Target, an antibiotic biosynthesis monooxygenase from Acidimicrobiia: MLIVAGSLVAEPGGREPFLNAVQPMVAATLEESGCHEYAFTPDPNDDNRVLLYELWDDQTALDGHFASAHMADWQETRKGLAVTSASIKKYIISSVEDLG

Starting design, a 93-residue minibinder: MSIKVKVIRYNEDTVIVYITIDGIEYEGAAFFEGDKVRFFIDFFSDEYPEEIEMEREGNKVKIVREVKGKGKKPMPEKAIEELEEALEEVLSN

Computed backbone of the complex, before any changes:
């Protein structure tokens, strides 16, 4: 189990274009068999910040994501988007327990 | 500066690429499209370009340009050389 999570910061006014542009890639990613969660979410406490949360089966699934056609398409789309910083980490998970 | 490049062939047109620069590992993919090779690194890299365009001639690969974001510095020349060599090895097999 892998979690990829963190945040990105856009230039002022850049968050909404980013969120709109990423949605086709998000939709395609959620159809990948090894993807359980994949979300770019606006931070309600910071108008320039986007929260990222991904849940993957393993590194093989994540490698398939990087190799996908929708990631290649996204790389072309994001050339016009203004992200100024990112803080993203991969967490290797040994166990998962439901809390409710 | 320590630099390592590891590649894993994913399919006939795609190679997964890991580039380690001073202990920080960056994951990306190289896509072979005829005479073009497009390498994308995860846009989460704060220091280095997110895309490198290359050209292919037979089994040789050569960088054409780096697509930089604001405030990013060029990929270290040794990292580019190691990437080219790794991709050429894949093309030779």
């Amino acid at each position: 189990m892998l979690i990829v999570a963190g945040s990105l910061v856009a230039e002022p006014g850049g968050r909404e274009p980013f969120l709109n542009a990423v949605q086709p890639m998000v939709a395609a990613t959620l159809e990948e068999s090894g993807c359980h969660e994949y979300a770019f979410t606006p931070d309600p406490n910071d108008d320039n910040r986007v929260l990222l949360y991904e849940l993957w089966d393993d590194q093989t699934a994540l490698d398939g994501h990087f190799a996908s056609a929708h990631m290649a398409d996204w790389q072309e789309t994001r050339k016009g988007l203004a992200v100024t910083s990112a803080s993203i980490k991969k967490y290797i998970i040994s166990s998962v327990e439901d809390l409710g | 500066m320590s630099i390592k490049v590891k590649v894993i062939r994913y399919n006939e047109d795609t190679v997964i690429v890991y580039i380690t620069i001073d202990g920080i590992e960056y994951e990306g993919a190289a896509f072979f499209e005829g005479d073009k090779v497009r390498f994308f690194i995860d846009f989460f890299s704060d220091e280095y370009p997110e895309e490198i365009e290359m050209e292919r001639e037979g089994n040789k690969v050569k960088i054409v340009r780096e697509v930089k974001g604001k405030g990013k510095k060029p990929m270290p020349e040794k990292a580019i050389e190691e990437l080219e060599e790794a991709l050429e090895e894949v093309l030779s097999n």

The site combined a mostly helical stretch of the target, from Gln59 to Lys79, with nearby strands bearing Leu8, Leu52 and Ile88. The binder laid its sheet against the helices and reached the strands with a loop carrying its own Phe43 and Phe44. All structures and binding outcomes here were computed, not measured.

Round 1 tried I16Q, F40Y and E53D on the starting binder; think of the set as a predicted downgrade to binding. Binder Ile16 had rested against target Asp63 and Ala67, binder Phe40 against target Gln75, and binder Glu53 had grazed target Lys79. The variant could not be placed reliably, so contacts could not identify the cause.

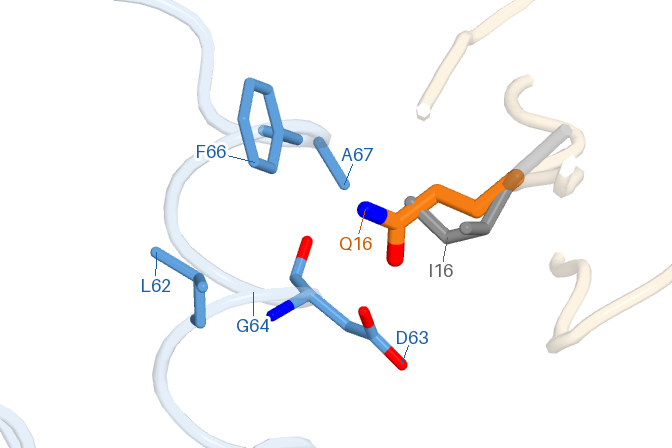
I16Q overlaid on the earlier pose, with the old side chain gray, the new one orange, and target residues including Asp63 and Ala67 blue. Here and below, any dashes link polar atoms that lie close in one sampled model; only those that persist from model to model count as bonds in the text.

In round 2, E27M, F43G and E51A together seemed inconsequential for predicted binding, so the start remained the current lead. Binder Met27 traded a hydrogen bond to target Gln59 for wider packing that included target Leu62. The other mutations removed the binder's Phe43 ring and its Glu51 salt bridge to target Lys79, which binder Glu53 took over. Gains and losses may have cancelled.

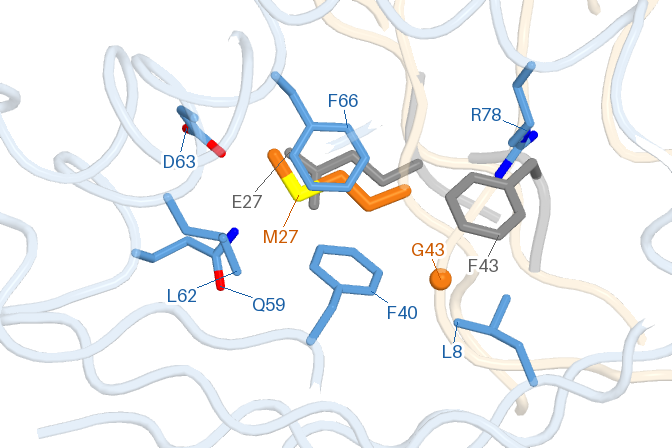
E27M and F43G, with target Gln59, Leu62, Phe66 and Arg78.

Under round 3's F43I, E50P and E51Q, the modelled affinity of this binder moved downward. Binder Phe43 had nestled against target Phe18, Phe40 and Arg78, while the two glutamates had paired with target Arg78 and Lys79. Removing a ring and two charges was plausibly too much, though no dependable complex emerged to confirm it.

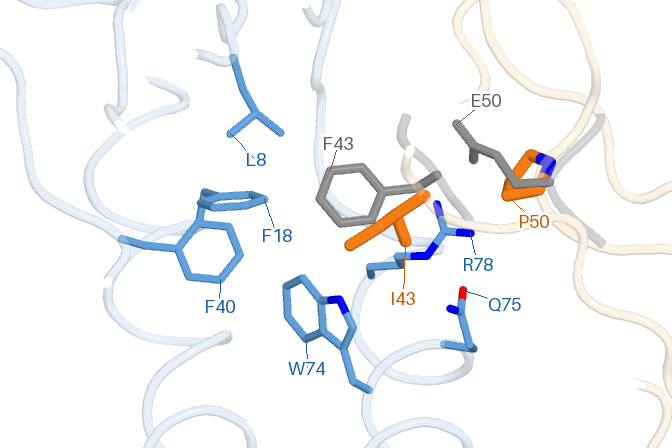
F43I and E50P overlaid on the earlier pose, near target Phe18, Phe40 and Arg78.

Under F43Q alone in round 4, predicted affinity for the target went down. The placement was again uncertain, but a polar amide was probably a poor substitute for a ring among the target's aromatic side chains.

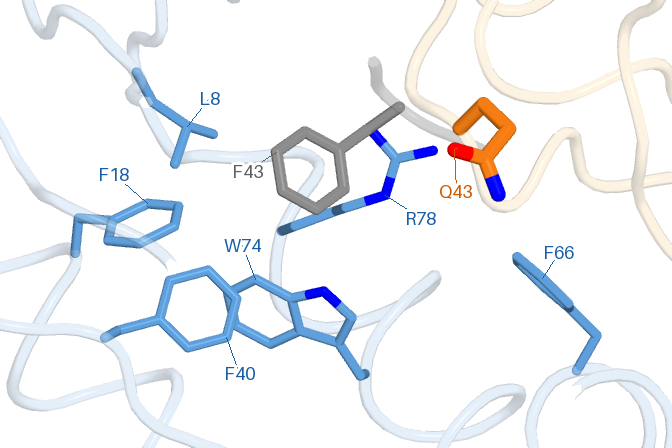
F43Q overlaid on the earlier pose, near target Phe18, Phe40 and Arg78.

Round 5 combined T14W, E27Y, F43W and F44L, amounting to a computed downgrade. Three positions grew bulkier, including binder Thr14 beside target Ala67, and binder Phe44 lost the ring that had met target Leu8, Leu52 and Ile88. Without a trustworthy pose, crowding was only a guess.

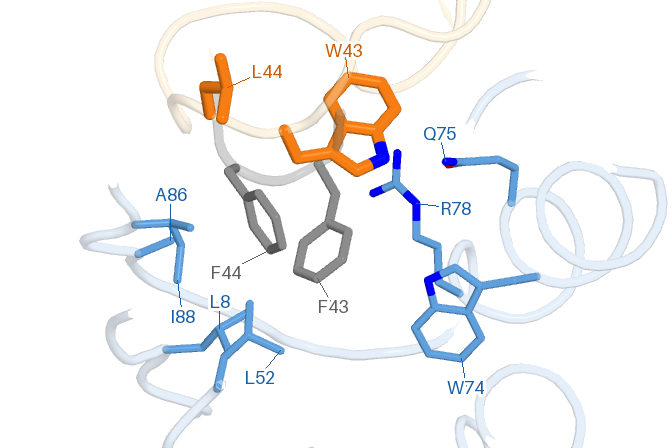
F43W and F44L overlaid on the earlier pose, near target Leu8, Leu52, Arg78 and Ile88.

In round 6, E27S, F31L, E51L and E53A appeared unfavorable to modelled binding. They replaced the binder side chains that had hydrogen-bonded to target Gln59, covered target Ala67 and Ala72, and paired with target Lys79. No clear binding mode remained to show which loss mattered.

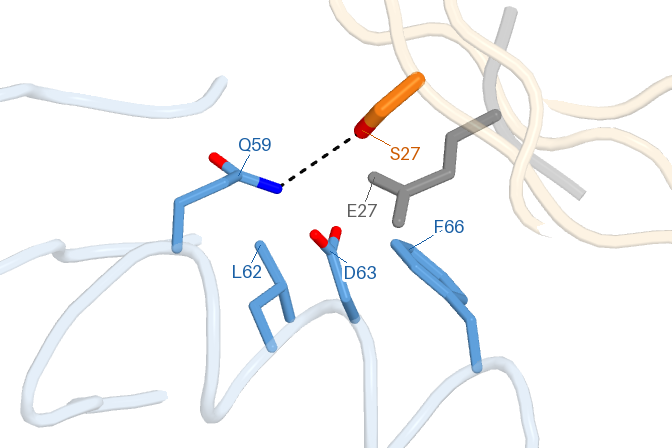
E27S, with target Gln59, Leu62, Asp63 and Phe66.

With E27N, F43W, E50M and E51M in round 7, the binder's expected affinity slid downward. Methionines could not reproduce the salt bridges to target Arg78 and Lys79, which may have contributed, but the geometry was unresolved. The start was still the current lead.

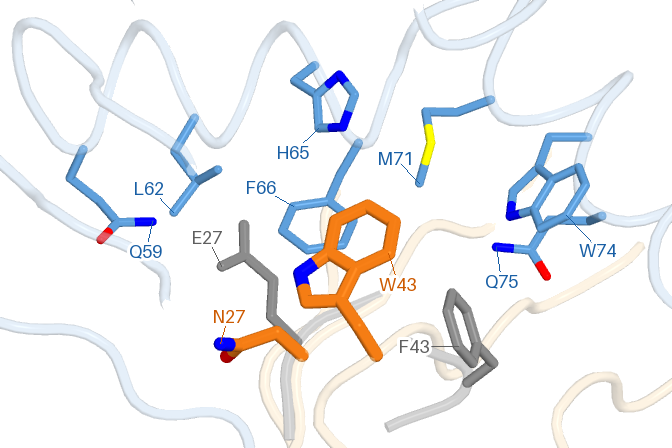
F43W and E27N overlaid on the earlier pose, near target Gln59, Phe66 and Trp74.

Under round 8's I8K, F40Y and D46N, predicted affinity went up sharply, and this became the current lead. Binder Ile8 had lacked a steady partner, whereas Lys8 formed a salt bridge with target Asp63. Binder Tyr40 stayed against target Gln75 and added a hydrogen bond to target Glu76. Binder Asn46 preserved a hydrogen bond to the target's Ala86 backbone while settling against that residue and Ser85.

Better pairing with the target's acidic residues probably helped outweigh some lost packing on its Leu8 and Arg78. No single mutation could be credited, and F40Y had also been in round 1's losing set.

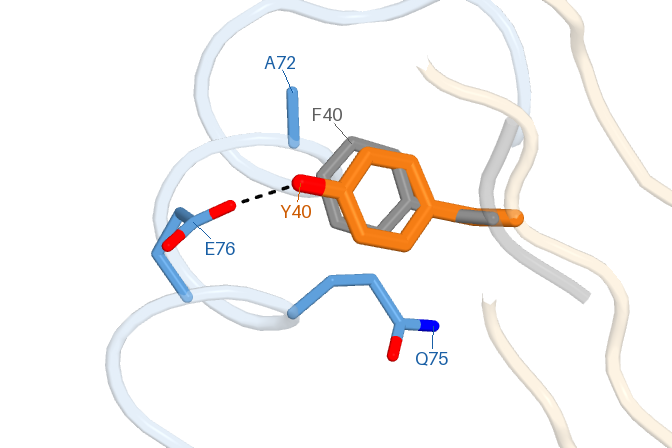
F40Y, with target Ala72, Gln75 and Glu76.

Round 9 tested E27K; think of it as a downgrade to predicted binding. Binder Glu27 had sat near the like charge of target Asp63, but Lys27 formed no salt bridge there. It kept contact with target Phe66 and lost the hydrogen bond to target Gln59, while binder Phe31 left target Ala67. Relieving the repulsion was apparently not enough.

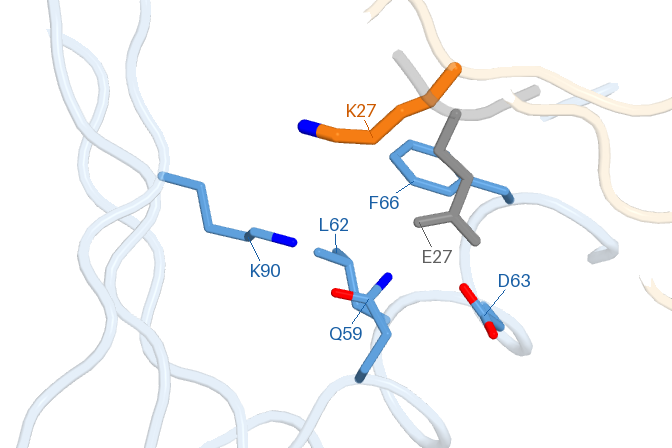
E27K, with target Gln59, Asp63, Phe66 and Lys90.

In round 10, E27M seemed strongly favorable to computed binding and was carried forward. Binder Met27 lay against target Leu62 and Phe66, with no negative charge beside target Asp63. Binder Ile16 and Tyr40 also gained contact with target Phe66, although binder Arg38 lost its salt bridge to target Glu76. Since lysine had also removed the acid, better hydrophobic packing was the likely difference. In round 2, the accompanying mutations or the different background may have masked this benefit.

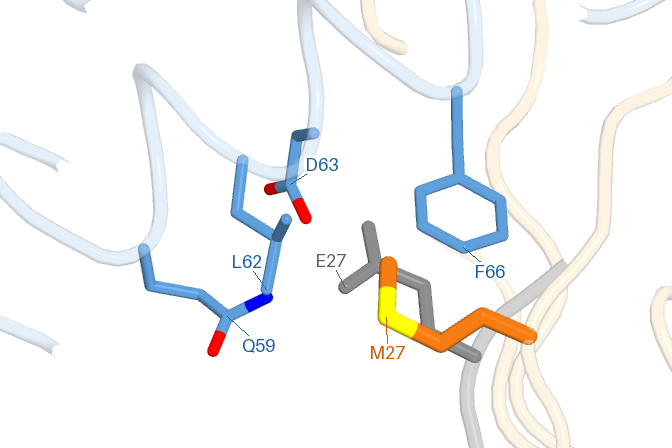
E27M, with target Gln59, Leu62, Asp63 and Phe66.

Under R38Y, D42S and E51N in round 11, the binder's modelled affinity moved downward. Binder Arg38 had by then paired with target Asp73, whereas Tyr38 only skimmed the surface. Binder Asp42 had made a hydrogen bond to target Gln75 and a salt bridge to target Arg78, but Ser42 merely leaned on target Phe66. Binder Asn51 still met target Lys79, so the lost polar pairs were the likelier cause.

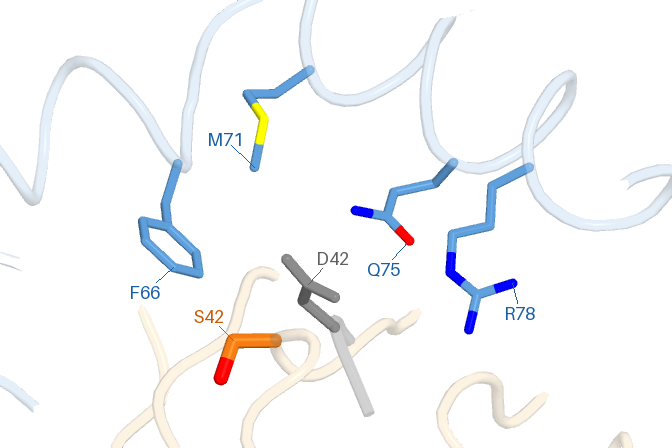
D42S, with target Phe66, Met71, Gln75 and Arg78.

When round 12 placed F43Q in the current lead, expected affinity went down. Binder Phe43 had only brushed target Arg78 in this model, and Gln43 made a backbone hydrogen bond to it, so local contacts did not explain the drop. Binder Tyr40 and Glu51 did lose packing against target Ala72 and Lys79, respectively, suggesting a wider shift.

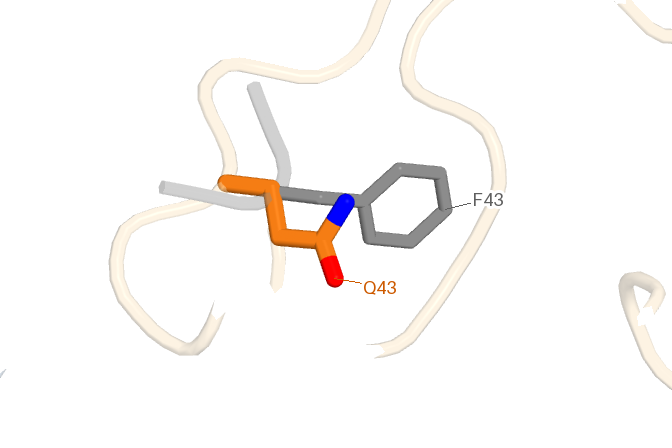
F43Q, with no target residue near enough to draw.

Round 13 brought Y18R, M27E, S45P and K78E, a large predicted downgrade. Binder Tyr18 had hydrogen-bonded to target Asp63, while Arg18 sat near the like charge of target Lys90. Binder Glu27 paired with that lysine but gave up target Leu62. Binder Pro45 spread along target Val83 to Ala86, and binder position 78 had no steady contact either way. The changes at 18 and 27 were plausible culprits, though neither was isolated here.

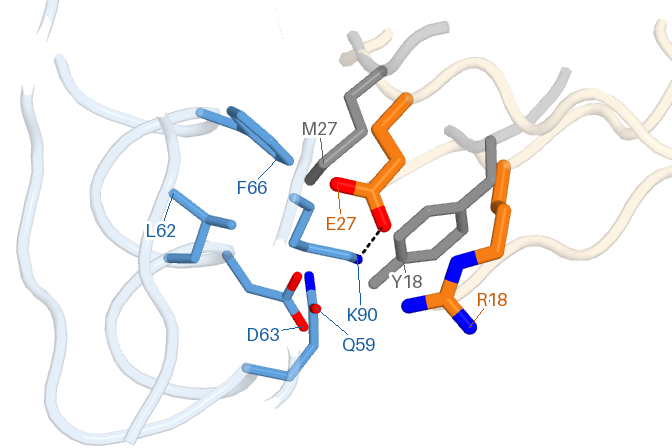
M27E and Y18R, with target Leu62, Asp63, Phe66 and Lys90.

In round 14, I16Y looked highly unfavorable to modelled binding. Binder Ile16 had fitted against target Asp63, Phe66 and Ala67, and the variant found no convincing placement. Tyrosine was probably too large for that space.

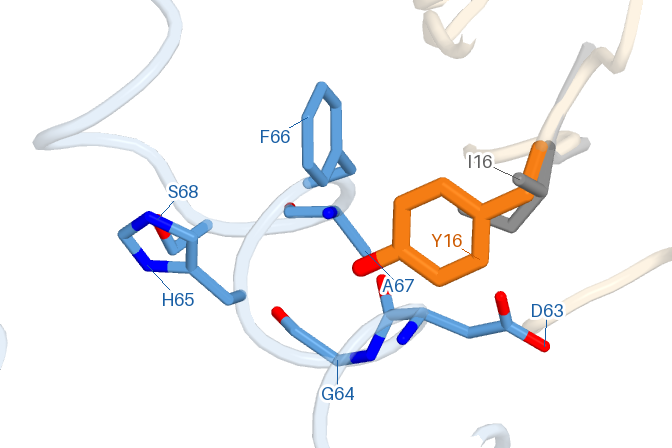
I16Y overlaid on the earlier pose, near target Asp63, Phe66 and Ala67.

Under round 15's Y10F, E25G, M27E and F43Y, the binder's predicted affinity moved upward, and all four entered the current lead. Where binder Phe43 had made little contact, Tyr43 tucked against target Val4, Leu52, Glu54, Phe66 and Ile88 and hydrogen-bonded to that glutamate. A ring tipped with a hydroxyl suits such a greasy pocket containing an acid.

Binder Phe10 stayed on target Gly64 and Ala67. Binder Gly25 gave up a salt bridge to target Lys90, and binder Glu27 took it over, perhaps offsetting the loss of methionine. The new tyrosine was the most visible gain, but it was never tested alone.

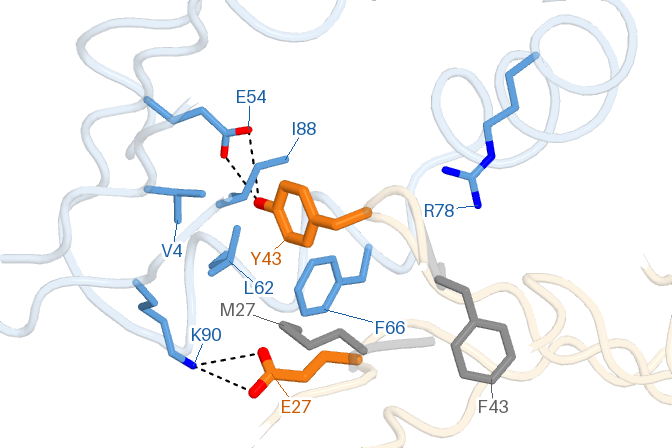
F43Y and M27E, with the old binder overlaid on the new pose, near target Val4, Glu54, Phe66 and Lys90.

Round 16 tried G28A, F31E and E51L; think of them as a steep downgrade to computed binding. Binder Phe31 had covered target Ala67 and Ala72, but Glu31 scarcely reached the latter, and binder Leu51 could not form the salt bridge to target Lys79. Binder Ile16 and Ala29 also came off target Phe66. A charge facing two alanines probably contributed.

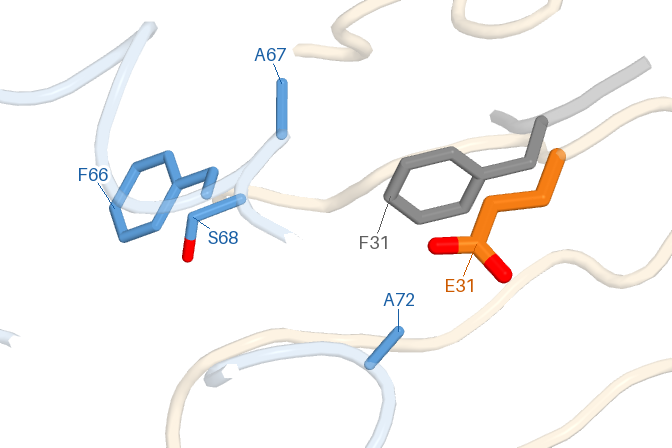
F31E, with target Phe66, Ala67, Ser68 and Ala72.

In round 17, I16M, G28Q and E51Y seemed very unfavorable to predicted binding. Binder Met16 kept isoleucine's partners, and binder Gln28, replacing a glycine with little contact, pressed on target Phe66 and hydrogen-bonded to target Gln75. However, binder Glu27 and Ala29 left target Phe66, binder Ile41 lost a backbone hydrogen bond to target Arg78, and binder Tyr51 met target Lys79 without a salt bridge. Added bulk at 28 may have displaced its neighbors.

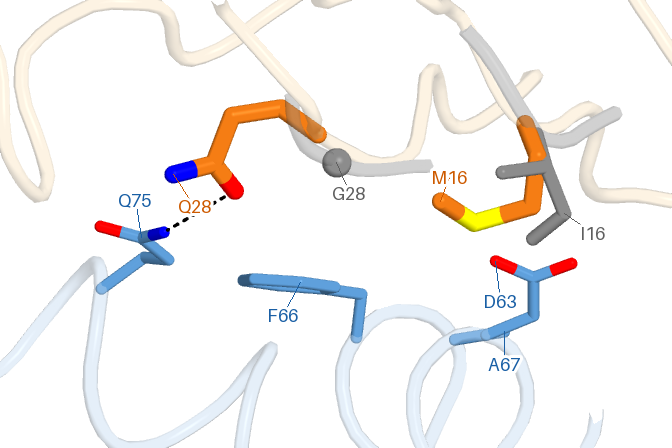
I16M and G28Q, with target Asp63, Phe66, Ala67 and Gln75.

The best design overall came from round 15 and was predicted to bind far better than the start. It carried I8K, Y10F, E25G, F40Y, F43Y and D46N, with position 27 back at glutamate.

Final sequence: MSIKVKVKRFNEDTVIVYITIDGIGYEGAAFFEGDKVRFYIDYFSNEYPEEIEMEREGNKVKIVREVKGKGKKPMPEKAIEELEEALEEVLSN

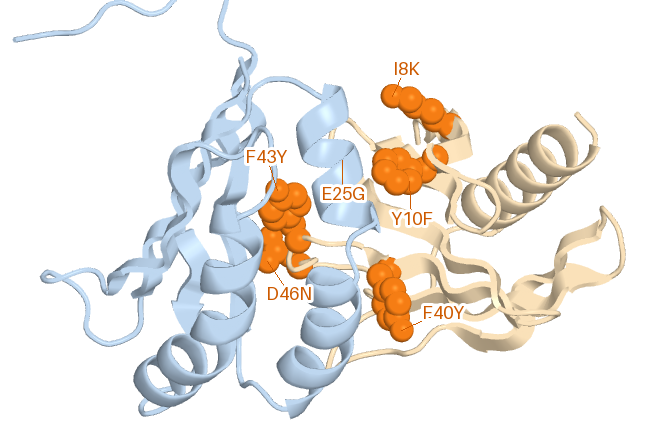
The final complex, with the target pale blue, the binder pale orange, and side chains that differ from the start as orange spheres.

Taken together, the predictions favored a binder sheet packed closely over target Phe66 and Ala67, using isoleucine at 16 and aromatic rings at 10 and 31. Binder position 27 did well as methionine, or as glutamate paired with target Lys90 in the final combination. In the binder's loop, they favored Tyr43 reaching target Glu54, with Phe44 on the hydrophobic strands. Around that core, the preferred design matched polar partners: binder Lys8 and Tyr18 with target Asp63, binder Arg38 and Tyr40 with target Glu76, binder Asn46 with the target's Ala86 backbone, and binder Asp42, Glu50 and Glu51 with target Gln75, Arg78 and Lys79.

The binder residues most clearly disfavored, each tested alone, were tyrosine at 16, lysine at 27 and glutamine at 43. On the weaker evidence of combined mutations, the predictions also argued against enlarging binder Gly28, replacing binder Phe31, or stripping away the acids that faced target Arg78 and Lys79.